# Fitting a helical minibinder to an aspartate-rich surface

How can a protein cover a surface crowded with negative charge? This site, on a DUF4247 domain-containing protein from Rhodococcus, mixes many aspartates with an arginine, tyrosines and a cysteine-bearing loop. A binder must compensate for the water it displaces from those carboxylates while also fitting their uncharged neighbors.

Target sequence: MIGAALLATPACGSQARDHIADTYEYRGTSGDIDTYYSPDPVGTTVSRIVAEDEPAARQADGGNEYLRYDDDIVTVGAAPEGGSTITVEDLDGRYSSGGFVFLGPGFTPGSPAAGNPAGGSGSAK

Starting 89-residue binder: MKELKKLVKRVKRGIYLMKHTAKKTGDKELLREAEERFAIIKSVENMIHSMEELVEEFKEAGLYEKYMKDQEEEFKKKMKKYLEEMLNQ

A model of the two together, with the target as the first chain:
């Protein structure tokens, strides 16, 4: 039933985080990082997540896909047993310490919340 | 509000674990309880968003310190207590 979309309040909280937690097998939490498992390949898993909630920035690197949302960053990589490992973490941890700046614009602390394509501004510090 | 949003994420994690456990074991009462808790946490999330918007409106009007600061502090205190109770069941 999709008719409620016109009457729904604006999304409150992280839609991608909720979708991942509801959809994929929980594997554990270490620090502020939650880990989940998808039986699908990385590309398929990412496509499903993006279809549910479009990220503010997206970048592939080293076989991983990184999806930056307003309050979270999601990483999808190949799982050792096949399928994909999904990690979800707040922007308060590694992200705020510059742990993802290697991915370029959109993954630098202070990047705009929405709509700014990769390759954006260097003015926010 | 950052602290409150982190508590909400922790409560939601517990709720999703309840849902998955209920589905694996066929425990219909646990599933119903998880769904009830999810409705409650969504309402809490909406209240947090509404308070954030109200705080921003008062700050933009230059009225935050006079009219809203104490109300925001009381809201955070009560909501934190409530969320911590949800975590401990």
């Amino acid at each position: 039933m999709i008719g409620a979309a016109l009457l729904a309040t604006p999304a409150c909280g992280s839609q991608a985080r909720d979708h991942i937690a509801d959809t994929y097998e929980y594997r554990g939490t270490s620090g502020d990082i939650d880990t989940y498992y998808s039986p699908d390949p990385v590309g398929t898993t990412v496509s499903r997540i993006v279809a549910e909630d479009e990220p503010a920035a997206r970048q592939a690197d080293g076989g991983n896909e990184y999806l930056r949302y307003d309050d979270d960053i999601v990483t999808v990589g190949a799982a050792p047993e096949g399928g994909s490992t999904i990690t979800v973490e707040d922007l308060d941890g590694r992200y705020s310490s510059g742990g993802f700046v290697f991915l370029g614009p959109g993954f630098t602390p202070g990047s705009p919340a929405a709509g700014n394509p990769a390759g954006g501004s260097g003015s926010a510090k | 509000m950052k602290e409150l949003k982190k508590l909400v994420k922790r409560v939601k994690r517990g709720i999703y674990l309840m849902k998955h456990t209920a589905k694996k074991t066929g425990d219909k009462e646990l599933l119903r309880e998880a769904e009830e808790r999810f409705a409650i946490i969504k309402s809490v999330e909406n209240m947090i968003h509404s308070m954030e918007e109200l705080v921003e409106e008062f700050k933009e009007a230059g009225l935050y310190e006079k009219y809203m600061k104490d109300q925001e502090e009381e809201f955070k205190k009560k909501m934190k207590k409530y969320l911590e109770e949800m975590l401990n069941q």

All structures and outcomes here are computed predictions, not laboratory measurements. Each variant is compared with the parent sequence, the best design up to that point. Residues belong to the binder unless assigned to the target.

## K6N+Y16N

Is K6N+Y16N worth pursuing for binding? No, it is predicted to bind far worse. In the parent's first helix, K6 forms a salt bridge with target D92, and Y16 lies against target D18, A21 and D22. Asparagine offers neither the charge nor the broad ring, and no reliable binding arrangement emerges.

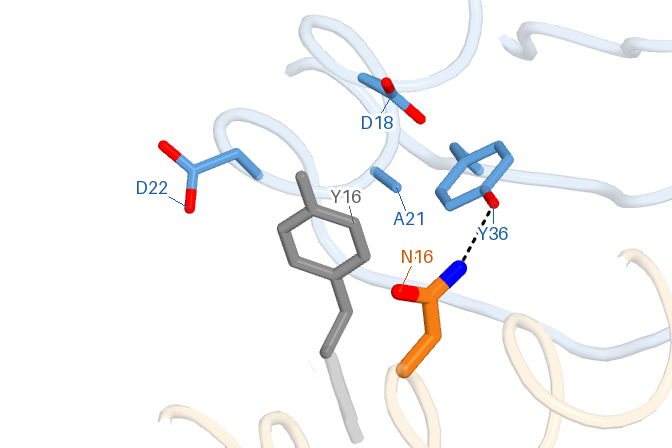
Y16N beside target D18, A21, D22 and Y36, with the old side chain gray, the new one orange and target residues blue. These views use one predicted model apiece and draw its polar contacts as dashes; the text counts only contacts that most of the models share.

## K6N+K12A

Does K6N+K12A bring about stronger binding than the parent sequence? No, predicted binding weakens. These first-helix lysines pair with target D92 and D18, respectively. The variant cannot be placed confidently, plausibly because both salt bridges are forfeited.

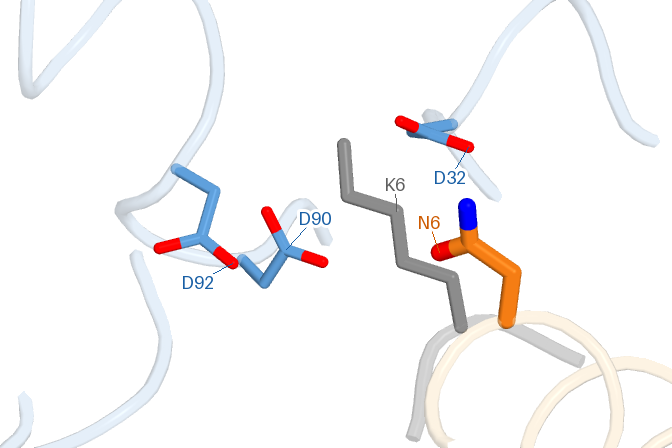
K6N beside target D32, D90 and D92.

## H20F+E45R

Is H20F+E45R a gain, a loss or neutral for binding? A large predicted loss. H20, on helix 1, has no persistent contact, while E45, on helix 2, rests on target G13 near D18. Arginine might seem to relieve repulsion from that aspartate, but the variant's placement is too uncertain to explain the result.

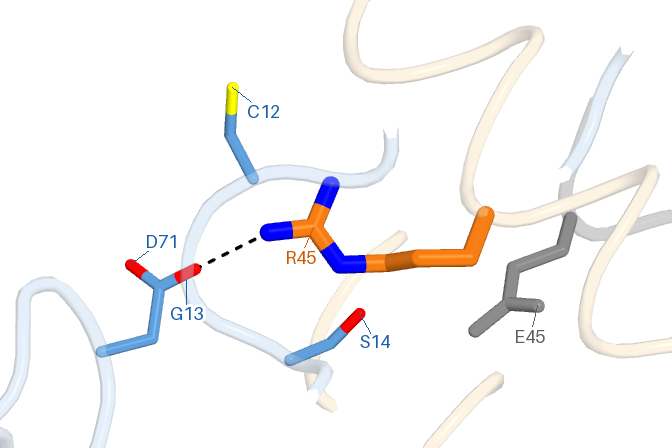
E45R beside target C12, G13, S14 and D71.

## K2A+K9S

Does K2A+K9S retain less affinity than the parent sequence? Yes, the model gives it less. On helix 1, K2 only grazes target D92, but K9 bridges target D72 and D90 while lying against the like-charged R17. Neutral, short serine cannot replace those bridges, a likely reason that no dependable complex forms.

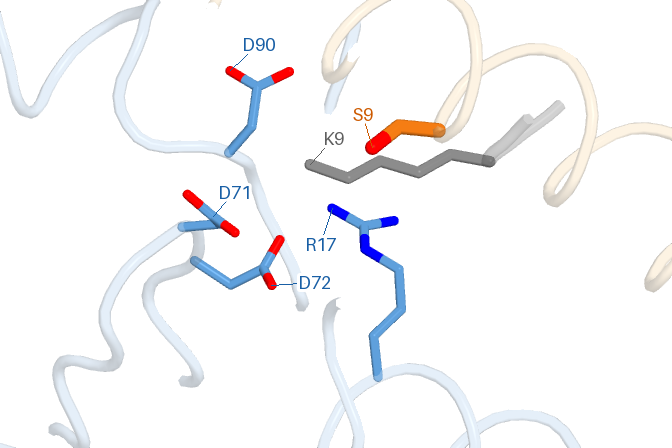
K9S beside target R17, D71, D72 and D90.

## Y16N+H49E

Does Y16N+H49E outperform the parent sequence? No, it is predicted to underperform. The Y16 ring again leaves the target helix, and H49, which meets target C12 from helix 2, becomes acidic. With the docking uncertain, neither replacement can be singled out.

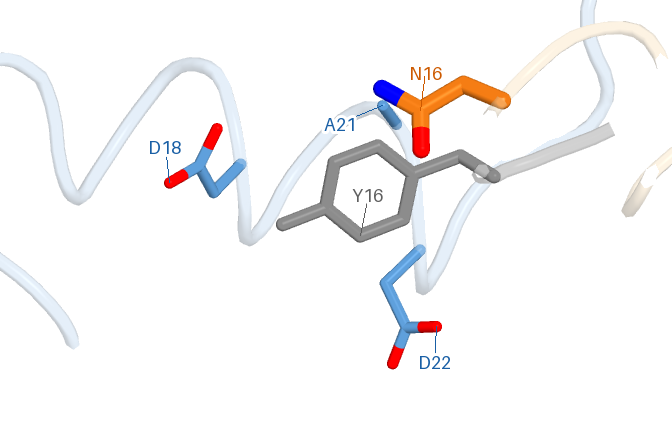
Y16N beside target D18, A21 and D22.

## H20R+E45T

Is H20R+E45T worth pursuing? No, computed binding is far worse. Position 20 gains a positive charge, and the glutamate against target G13 becomes threonine. No convincing arrangement results, so making the binder more positive is evidently not sufficient.

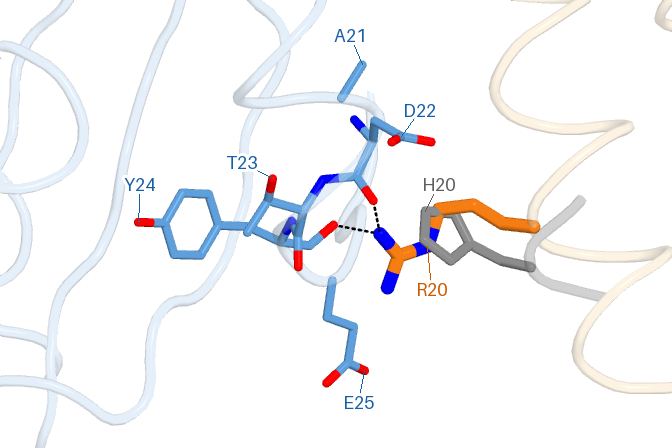
H20R beside target A21, D22, T23, Y24 and E25.

## Y16W+H49Q

Does Y16W+H49Q strengthen binding? No, it is expected to weaken it. Tryptophan enlarges the ring against target D18, A21 and D22, while glutamine replaces the histidine at target C12. Either could disturb the fit, but the model finds no trustworthy placement to show how.

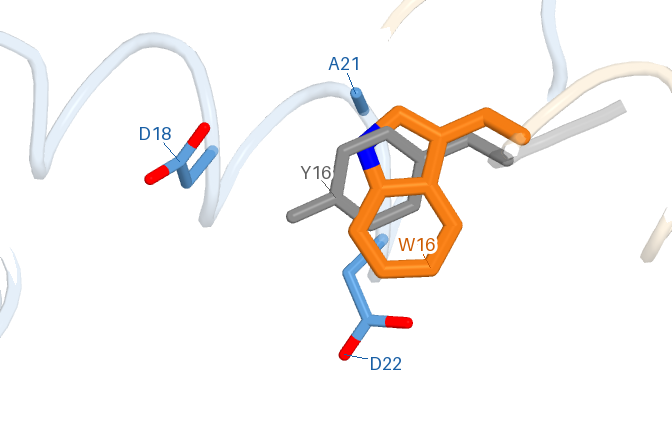
Y16W beside target D18, A21 and D22.

## R13T+H49D

Is R13T+H49D a gain, a loss or neutral? A predicted gain. R13, on helix 1, lies on target T29 and forms a salt bridge with D34. T13 instead hydrogen-bonds to target D34 and touches Y26, while D49 keeps the contact with target C12. The binder shifts, bringing R10 near target R17. Shorter side chains may let it seat better, though their contributions cannot be separated. Both replacements enter the parent sequence.

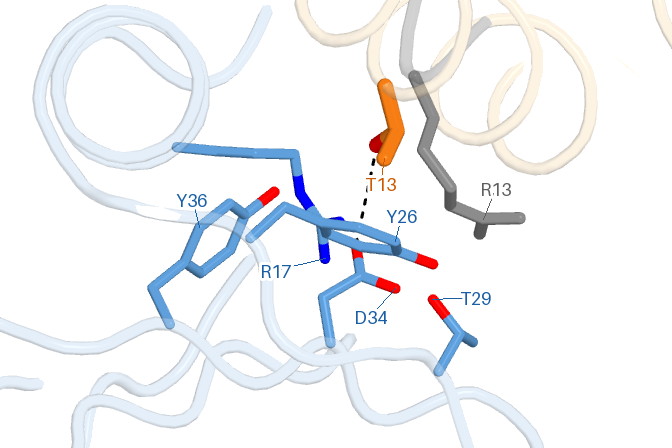
R13T beside target R17, Y26, T29, D34 and Y36.

## K19E+H20D

Does K19E+H20D retain less affinity than the new parent sequence? Yes, far less by prediction. K19 pairs with target D22, and H20 now hydrogen-bonds to the target backbone at A21 and D22. Two carboxylates here probably repel that aspartate, and the variant has no well-defined docking position.

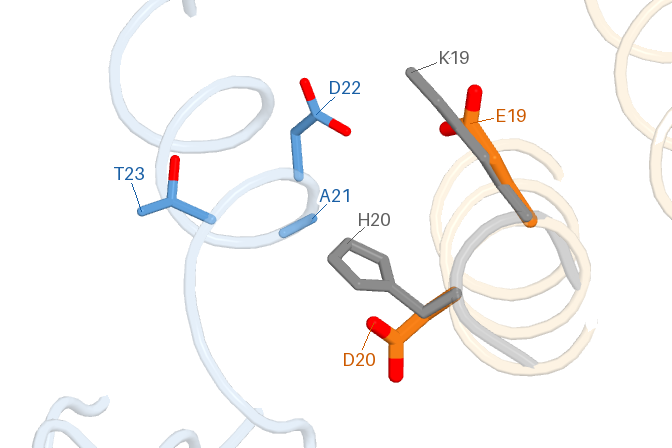
H20D and K19E, overlaid on the parent's pose, beside target A21, D22 and T23.

## I41M+E84K

Does I41M+E84K outperform the parent sequence? Yes, in the model it does. Neither position 41 on helix 2 nor position 84 on helix 3 touches the target consistently, before or after, so contacts do not explain the gain. Internal packing or a more positive net charge may contribute. Both replacements are kept.

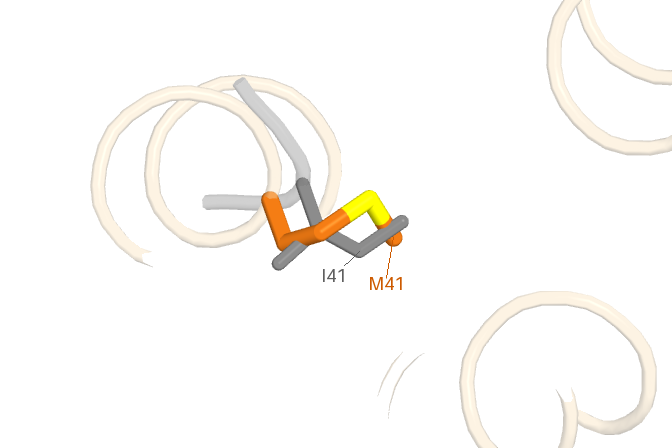
I41M, with no target residue close enough to be drawn.

## L17I+Q71P

Is L17I+Q71P worth pursuing? Yes, it is predicted to bind better. Isoleucine, like leucine, presents a hydrophobic surface from helix 1 to target Y26. Position 71, on helix 3, makes no lasting contact as glutamine or proline. The unchanged contacts leave the cause open, and both replacements carry forward.

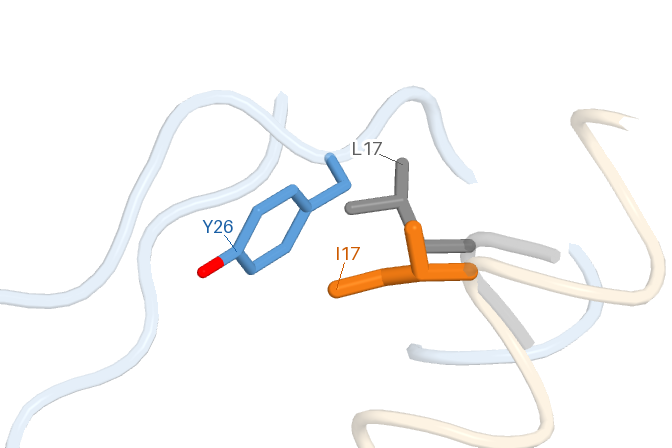
L17I beside target Y26.

## R10Y+E52S

Does R10Y+E52S bring about stronger binding? No, predicted binding falls sharply. R10, on helix 1, now forms a salt bridge with target D34 despite the nearby target R17, whereas E52, on helix 2, has no regular partner. Losing that bridge may be why the variant cannot be docked reliably.

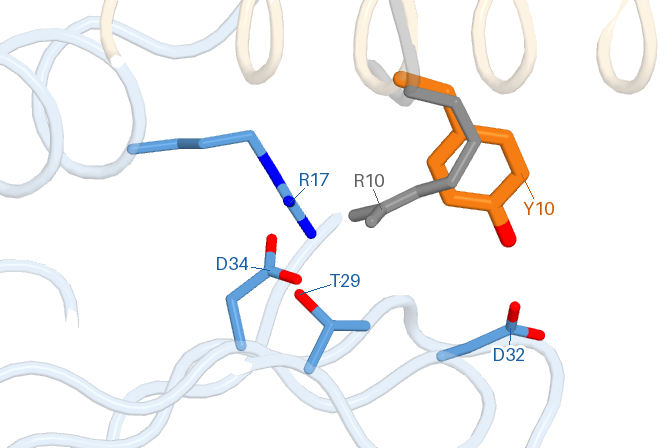
R10Y, overlaid on the parent's pose, beside target R17, T29, D32 and D34.

## K9R+E52L

Is K9R+E52L a gain, a loss or neutral? A computed loss. Arginine keeps the salt bridge to target D90 but loses lysine's bridge to D72 and hydrogen bond to the D71 backbone. L52 merely brushes target A11. K6 also stops resting on target D90, and T13 loses its bond to target D34. Lysine's compact tip seems to fit this acidic cluster better than a broad guanidinium group.

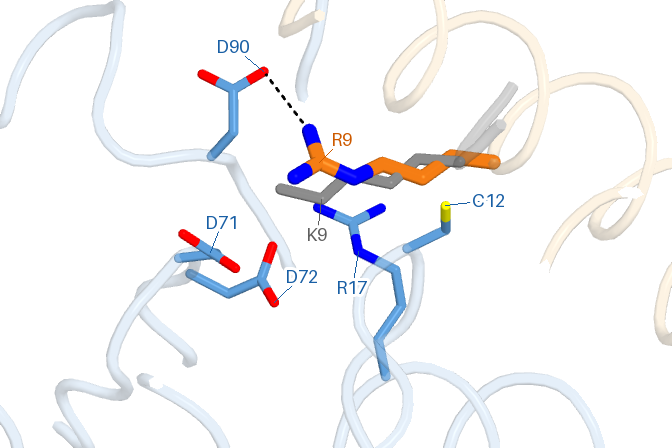
K9R beside target C12, R17, D71, D72 and D90.

## E45P+I48V

Does E45P+I48V retain less affinity than the parent sequence? Yes, its expected affinity is far lower. Both helix 2 positions lose their contact with target C12; valine is shorter, and proline may distort the helix. Bonds from T13 to target D34 and H20 to target A21 also disappear, as does D49's packing against target A11. New contacts, including a K6 bridge to target D90, do not compensate.

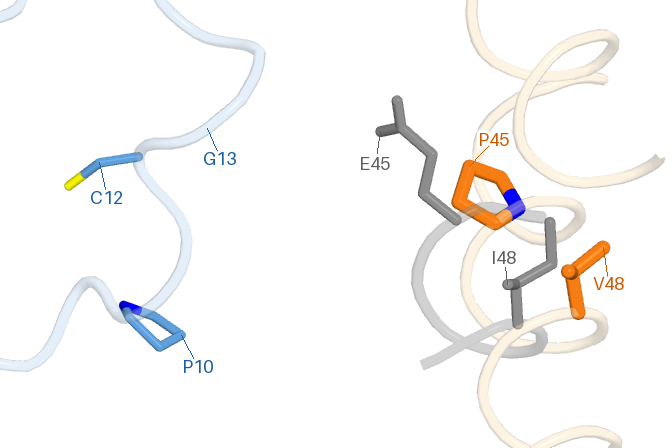
E45P and I48V beside target P10, C12 and G13.

## R10A+E52W

Does R10A+E52W outperform the parent sequence? No, it is predicted to fall far behind. Alanine gives up the bridge to target D34, and tryptophan finds no stable partner. The binder moves, with K5 pairing with target D71 and T13 releasing target D34. As with R10Y, this suggests that arginine is useful here, although position 52 changes in both variants.

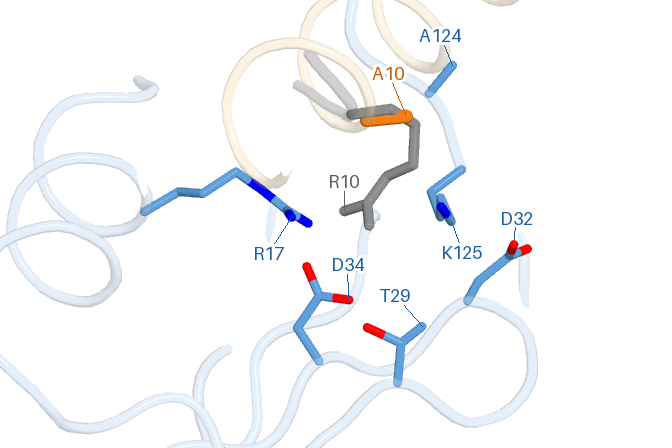
R10A beside target R17, T29, D32, D34, A124 and K125.

## K12R+K42E

Is K12R+K42E worth pursuing? No, modelled binding is far worse. R12 preserves the bridge to target D18, and position 42 on helix 2 makes no sustained contact in either design. Yet the binder shifts: I17 gains target A21 and Y36, while K2, T13 and H20 lose their links to target D92, D34 and A21. Arginine's bulk or the added negative charge could be responsible.

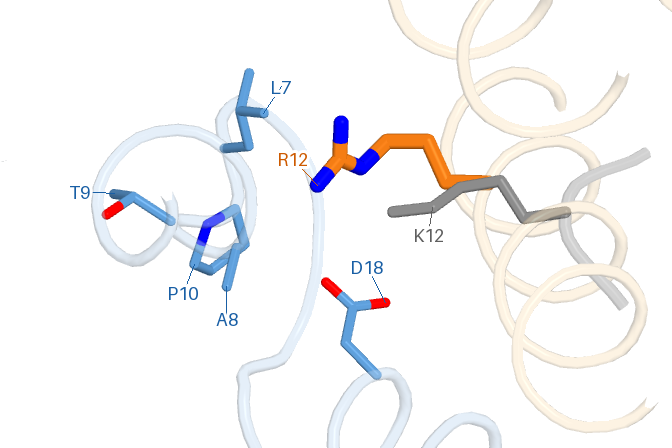
K12R beside target L7, A8, T9, P10 and D18.

## K6Y+Y16W

Does K6Y+Y16W bring about stronger binding? No, it is predicted to be much weaker. K6 now bridges target D32 and lies against D90 and D92, whereas tyrosine only touches and hydrogen-bonds to D32. W16 keeps the same neighbors as Y16. The lost charge is the more visible explanation, but tryptophan also appears in an earlier weaker variant.

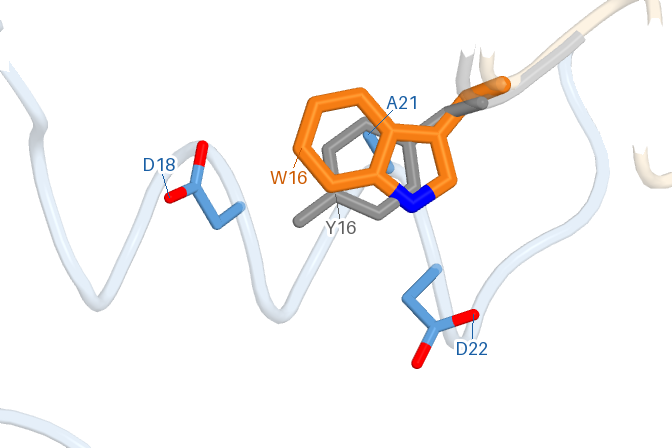
Y16W beside target D18, A21 and D22.

## What the target wants

The best design carries R13T+L17I+I41M+H49D+Q71P+E84K. It is predicted to bind far better than the start, with a confidently modelled interface.

Final sequence: MKELKKLVKRVKTGIYIMKHTAKKTGDKELLREAEERFAIMKSVENMIDSMEELVEEFKEAGLYEKYMKDPEEEFKKKMKKYLKEMLNQ

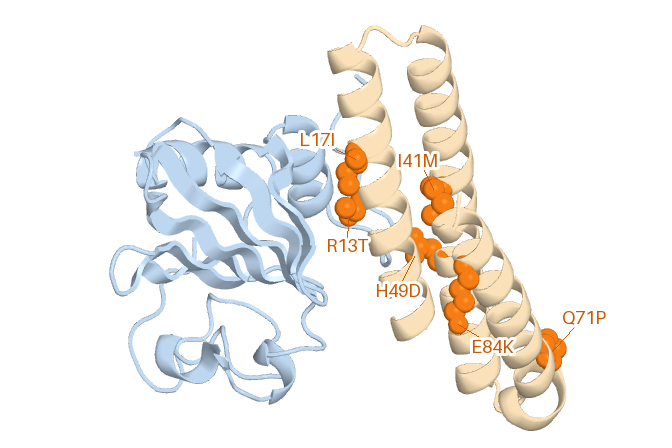
The final complex, with the target pale blue, the binder pale orange and side chains that differ from the start as orange spheres.

Because replacements come in pairs, individual preferences remain inferences. The predictions favor a first helix with positive charges matched to particular target aspartates: K2 to D92, K6 to D32, K9 to D72 and D90, R10 to D34, K12 to D18, and K19 to D22. Between them, they favor a small hydrogen-bonding T13 at target D34, aromatic Y16 against the target helix, hydrophobic I17 on target Y26, and H20 bonding to the target backbone.

On helix 2, E45 and I48 cover target C12, while the short D49 hydrogen-bonds to the target backbone at A11 and C12, so an acid can have a place even here. The predictions disfavor neutralizing the paired basic residues, putting acids opposite target D22, replacing Y16, or introducing proline into the contacting stretch of helix 2. Even arginine in place of K9 or K12 accompanies a predicted loss, suggesting that shape matters alongside charge.